Client: The target is tRNA threonylcarbamoyladenosine biosynthesis protein TsaE, from Alphaproteobacteria.

Target sequence: MLVRSIEQLKKVSIRLAEKLRPNDTIFLEGEIGSGKTTLCRYLINHLQKKNKLPITNVPSPTFNIVYEYFLKNTKVMHYDLYRINNVNELKNLDLPNDNKKEIKIIEWPNLLKKKFNNKIEIKIKFGKKTTERVVNIKGHGKLKEFNINEI

Starting minibinder: MVPPVAMKVLPPTERARRELERFLERLVREHPDARVRVRERNGSVIYTIRVPAASEAEDEAVRFLEELDRDQ

Backbone model:
Amino acid sequence: MLVRSIEQLKKVSIRLAEKLRPNDTIFLEGEIGSGKTTLCRYLINHLQKKNKLPITNVPSPTFNIVYEYFLKNTKVMHYDLYRINNVNELKNLDLPNDNKKEIKIIEWPNLLKKKFNNKIEIKIKFGKKTTERVVNIKGHGKLKEFNINEI
Amino acid sequence: MVPPVAMKVLPPTERARRELERFLERLVREHPDARVRVRERNGSVIYTIRVPAASEAEDEAVRFLEELDRDQ
């Protein structure tokens, strides 16, 4: 789908947040500056707001850092695996896992491509205009009927 | 009660680990609400930092971790 503005990206992020349930996973790919962290920030901040919690910083999880956001009955885990080269490094992050109280947002999920049955795969590409993005979204498992075009 | 934000950090070098430990000692001293947990797994050391959401401790930790990442 074509996203023409940051405001449209925010709407996409909110729609994703409303669909996610504990034990769901987002796989997120896109070039640097494409809007991955912006999508994550809107999504996580919406979940915080929905749970009547303070809005926090949502930094990019670069440099072997995992950010955890505690909601009332669930936890959002935010990973960036760009620098992860092997399965042993994934084990140090406790990935993969089947934690029923977690929502996982995983940037650059290459080593986990066939893991997690209930997931949404998101690919963000630059469009023709500098404010535009092409966002491809595909659901799997319980999420395979997900349709973002019904905004 | 404000729920925390947590950060799991796996420093890639001994220098980064030492810098992180010095920062964490200061963070806990200056922010009684901050909690730090250290675990060793498979020859790696994993630091878990828990701070109150939307707090000065959160801002300081995020800022430090961004600087630490930039120095690598």

Consultant: All structures and binding effects here come from computation, not measurement.

Client: What do A54Y, E58D and D59L do to the starting binder?

Consultant: They are predicted to destabilize the complex. In a binder loop, Y54 gains hydrogen bonds to the backbone of target I55 and N57. However, E58 and D59 in the binder's second helix both hydrogen-bond to N57, and neither the shorter aspartate nor the nonpolar leucine maintains contact. Those losses may outweigh the gain, and the start remains the running best.

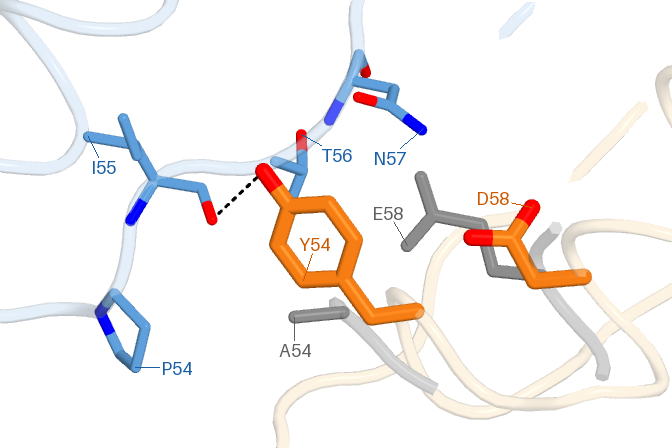
A54Y and E58D near target I55 and N57, with old side chains gray, new ones orange and target residues blue. The close-ups each come from a single predicted structure, whose polar contacts are dashed; some don't hold up in repeat predictions, and the text doesn't count them.

Client: What about A6K, L10N and V62I?

Consultant: Predicted affinity decreases sharply. In the starting binder, A6 lies against target E68 and F70, L10 against N92 and L93, and V62 against P59. The variant has no reliable bound structure, so I cannot trace the damage to any one of these sites.

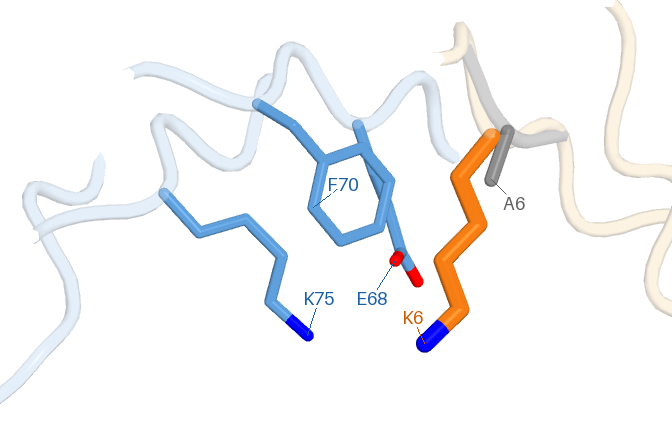
A6K, overlaid on the earlier pose, near target E68, F70 and K75.

Client: And A54S with E58K?

Consultant: The modelled interaction gets much weaker. Binder A54 only grazes the target, whereas E58 hydrogen-bonds to target N57, which makes the charge reversal the likelier cause. That is an inference, since this variant cannot be placed with confidence.

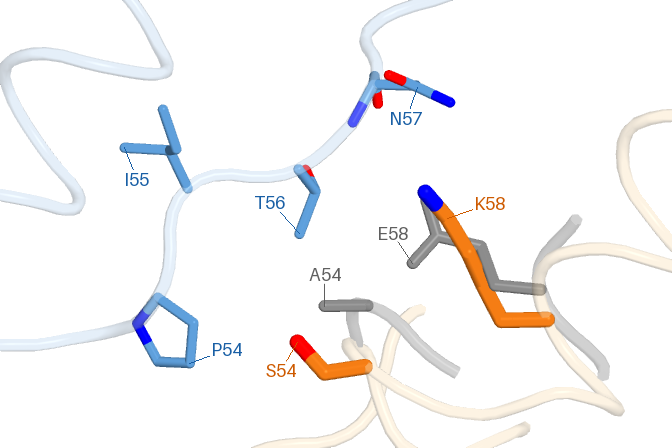
E58K and A54S beside target P54, I55, T56 and N57.

Client: How does A54Y fare alongside D69L?

Consultant: The pair is expected to reduce affinity. Y54 again bonds to the backbone of target I55. In the second helix, leucine trades D69's hydrogen bond to target T62 and salt bridge to R83 for purely nonpolar contact with F63 and I65. Binder E58 and D59 also each lose a hydrogen bond to target N57, so lost polar contacts may again be responsible.

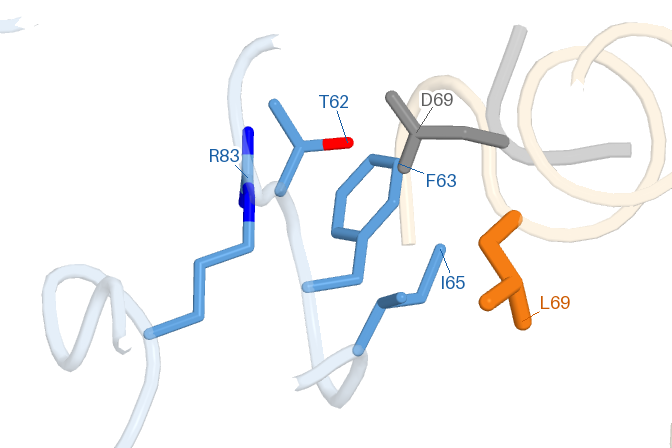
D69L among target T62, F63, I65 and R83.

Client: What happens with A6S, L68W and D69A?

Consultant: Predicted affinity increases, and this variant becomes the running best. In the binder's first strand, S6 keeps the backbone pairing with target E68 and adds a hydrogen bond through its hydroxyl. In the helix, the broad ring of W68 rests on target I65, whereas leucine contacts F63. A69 gives up the bonds to target T62 and R83, so these appear dispensable here. No single mutation can take the credit.

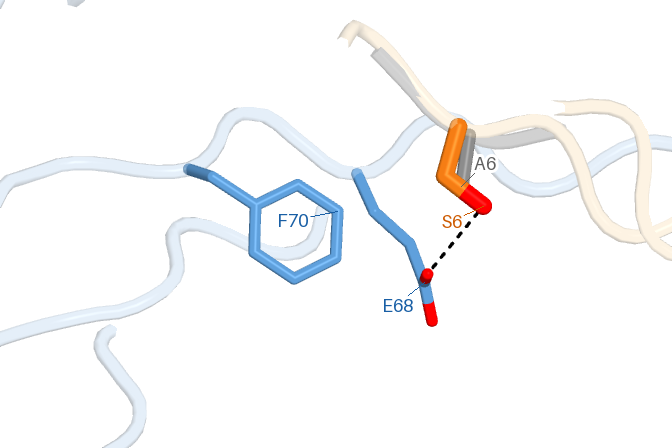
A6S next to target E68 and F70.

Client: From there, what do P12T, D59K and L65A do?

Consultant: They are predicted to be deleterious. Binder loop position 12 is peripheral either way. K59 loses the hydrogen bond to target N57, and A65 scarcely reaches target I65, which also loses its contact with binder V9. Loosening that hydrophobic cluster plausibly contributes.

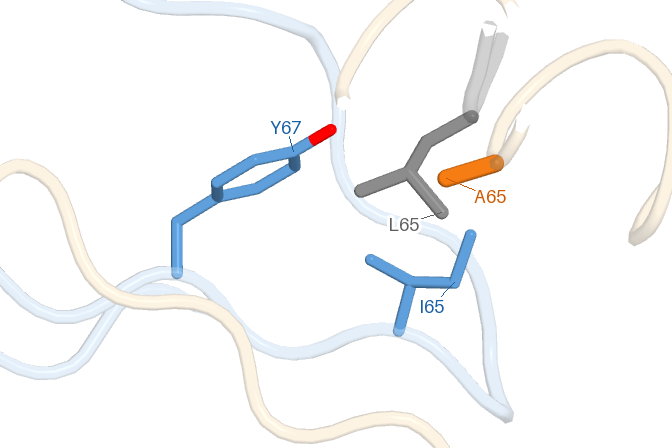
L65A beside target I65 and Y67.

Client: What about S6D with E58Y?

Consultant: The modelled interaction gets much stronger, and both mutations carry forward. Y58 keeps a hydrogen bond to the backbone of target N57 and lies against that residue, although binder D59 loses its own bond there. D6 preserves the strand pairing but puts a negative charge near target E68, which would normally repel. The tyrosine may supply a better packing surface, but the contacts do not explain so large a gain.

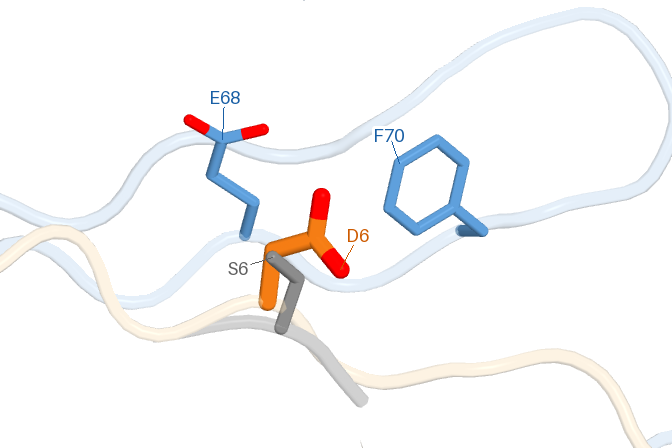
S6D alongside target E68 and F70.

Client: And K8A with L65A?

Consultant: They are predicted to destabilize the complex severely. Alanine can supply neither the salt bridge from K8, in the first strand, to target E68 nor the bulk that L65 sets against target I65. No dependable bound arrangement emerges, perhaps because strand and helix lose support together.

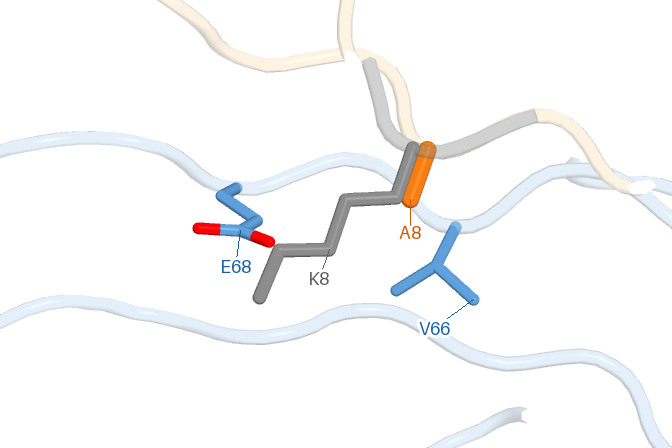
K8A near target V66 and E68.

Client: How do D6S, P12A and A54P compare?

Consultant: Together they are predicted to be neutral, so the running best stays. S6 retains the backbone pairing with target E68, A12 gives up only a glancing contact, and the new binder proline meets the target's own P54. This hints that D6 is not essential and Y58 matters more, though the accompanying mutations could mask a loss.

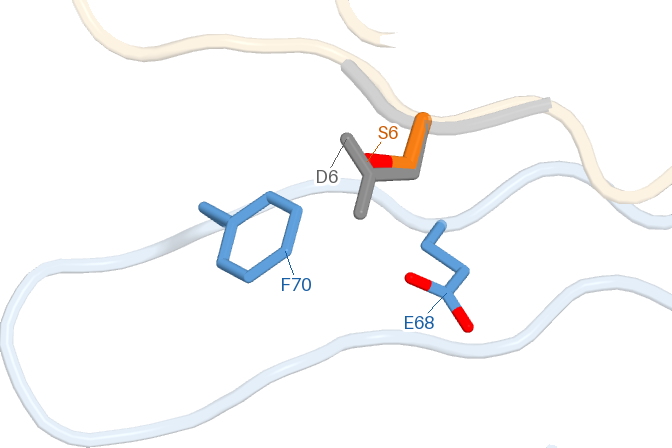
D6S with target E68 and F70.

Client: What is the effect of P12S and Y58I?

Consultant: They are expected to reduce affinity greatly. Isoleucine has no hydroxyl, and binder position 58 loses both its hydrogen bond and its packing at target N57. Binder V9 also slips off target I65. Since the previous variant tolerates losing P12, Y58I is the stronger suspect.

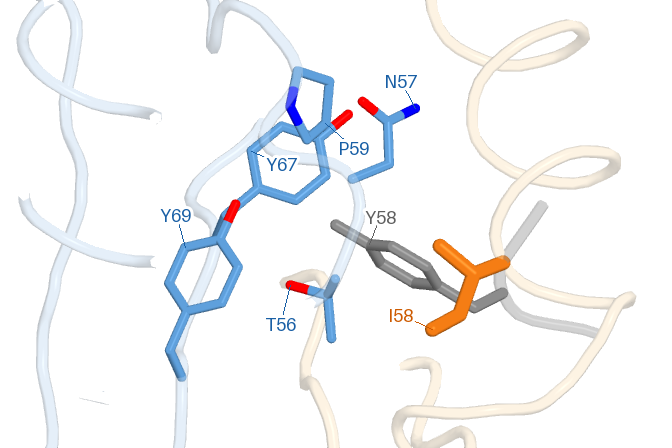
Y58I amid target T56, N57, P59, Y67 and Y69.

Client: What about P4A, L10H and N42A?

Consultant: Predicted affinity decreases steeply. Just past the first strand, H10 keeps the backbone bond to target N64 but loses leucine's packing against N92 and L93, a patch that may suit a polar ring poorly. A4 only brushes target F70, where proline fits closely. Binder N42 has little contact to lose, though nearby S44 drops its hydrogen bond to target N92. Both ends of the strand seem to loosen.

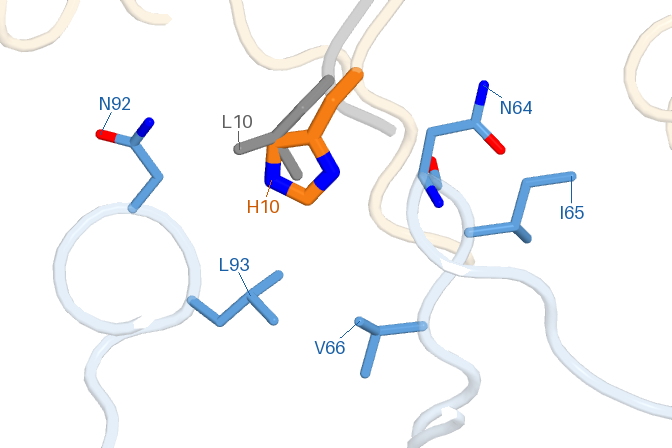
L10H near target N64, N92 and L93.

Client: And K8W, N42E and Y58S?

Consultant: The modelled interaction gets weaker. W8 keeps the backbone pairing and spreads over target V66, M77, L93 and D94, with a hydrogen bond replacing the salt bridge to E68. Binder position 42 stays marginal, while the small S58 loses target N57. Tryptophan's packing and a restored bond from binder D59 to N57 may cushion that loss.

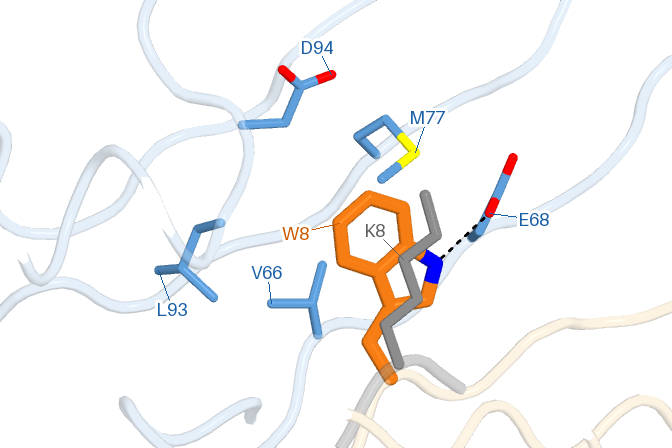
K8W among target V66, E68, M77, L93 and D94.

Client: What do P4A and L65R do together?

Consultant: They are predicted to be strongly deleterious. The binder adopts another pose, with A4 away from target F70 and R65 away from target I65. A charged arginine is a poor partner for isoleucine, but P4A also appears in an earlier large drop, so either could contribute.

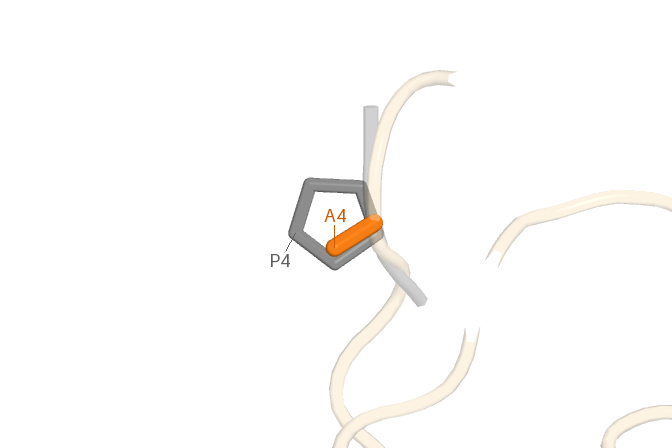
P4A, with the old binder overlaid on the variant's pose and no target residue near enough to draw.

Client: How about A54D with L65Y?

Consultant: These are expected to reduce affinity substantially. Y65 still lies against target I65, and D54 loses only faint contacts with target P54, I55 and T56, so the contacts leave the drop largely unexplained. Tyrosine may fit less well than leucine, or the loop may tolerate a charge badly.

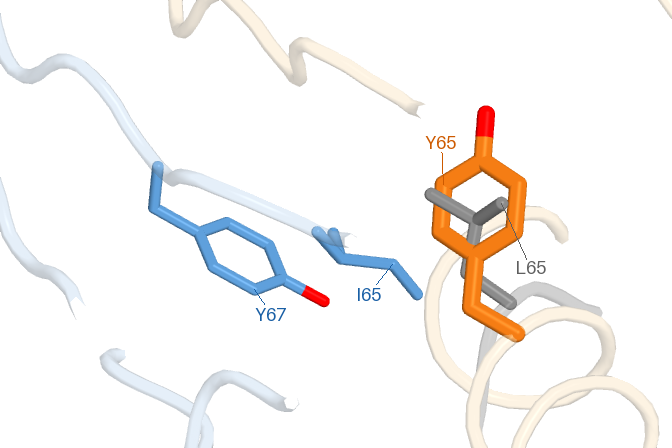
L65Y next to target I65 and Y67.

Client: And V5K with A53E?

Consultant: The modelled interaction gets far weaker. In the running best, strand residue V5 nestles against target Y69, and loop residue A53 skims T56. Longer, charged side chains may be hard to accommodate there, but there is no trustworthy structure to confirm it.

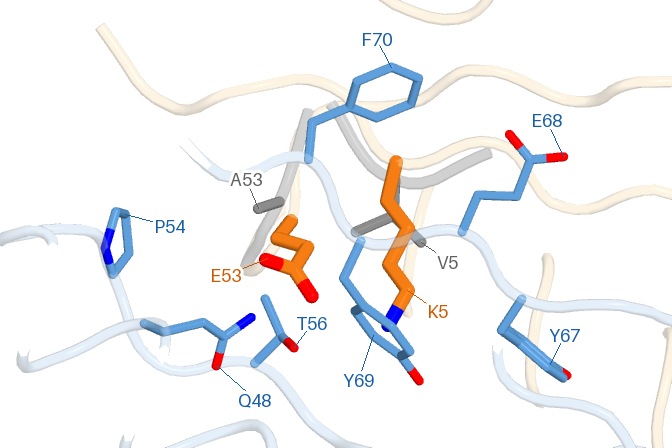
V5K and A53E, overlaid on the earlier pose, near target P54, T56 and Y69.

Client: What happens with D6E, V9D and L65A?

Consultant: They are predicted to destabilize the complex greatly. The binder sits differently, and none of the mutated residues holds a contact. Binder V9 and L65 normally both cover target I65, so charging one and shortening the other probably dismantles that cluster. The effect of D6E cannot be separated out.

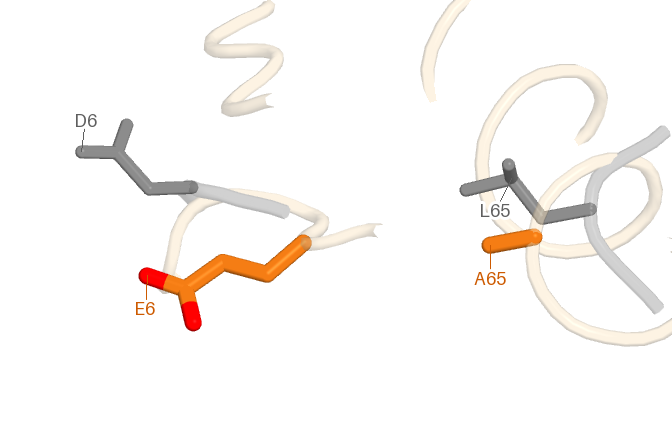
D6E and L65A, with the old binder overlaid on the variant's pose and no target residue within drawing range.

Client: What about P3E, S44R and A54P?

Consultant: They are predicted to be beneficial, giving a new running best. E3 keeps the contacts with target L53 and F70 and also reaches K72, whose positive charge may suit it, although no salt bridge appears. Binder P54 meets target P54, while binder R50 and A53 settle against target F70 and T56. In the third strand, R44 loses serine's hydrogen bond to target N92. The same gains around P54 occur in the neutral variant, so E3 may make the difference, but no variant isolates it.

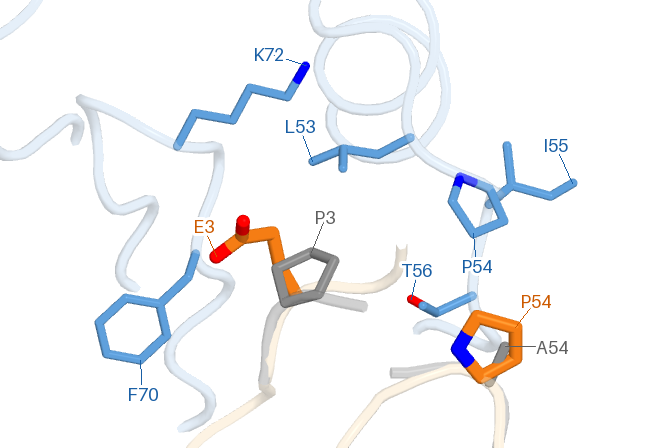
P3E and A54P near target L53, P54, T56, F70 and K72.

Client: Which design is best overall?

Consultant: That one, with predicted affinity far above the start. It carries P3E, A6D, S44R, A54P, E58Y, L68W and D69A.

Final sequence: MVEPVDMKVLPPTERARRELERFLERLVREHPDARVRVRERNGRVIYTIRVPAPSEAYDEAVRFLEEWARDQ

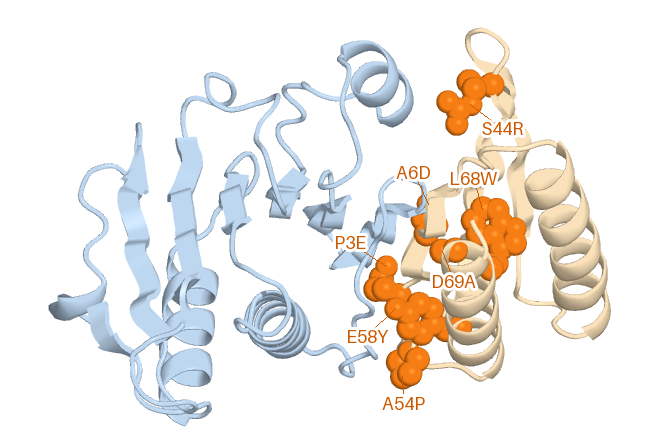
The final complex, with the target pale blue, the binder pale orange and side chains that differ from the start as orange spheres.

Client: So what does this target want from a binder?

Consultant: The predictions favor a strand that pairs with the target's own, through backbone bonds from binder positions 4, 6, 8 and 10 to target F70, E68, V66 and N64. Along it, they favor proline at 4, nonpolar V5 and M7 against target Y69 and Y67, lysine at 8 opposite E68, and leucine at 10 against N92 and L93. Position 6 accepts alanine, serine or aspartate.

They also favor hydrophobic cover for target I65 from binder V9, L65 and W68, and a side chain at 58 that can reach and hydrogen-bond to the backbone of target N57, with tyrosine in the best designs. Binder E3 and P54 seem to extend the edge of the interface.

The changes to avoid, though all are judged in combination, are replacing L65, putting charges at 5 or 9, making 10 polar, trimming 4 or 8 to alanine, and giving up the hydrogen bond from 58.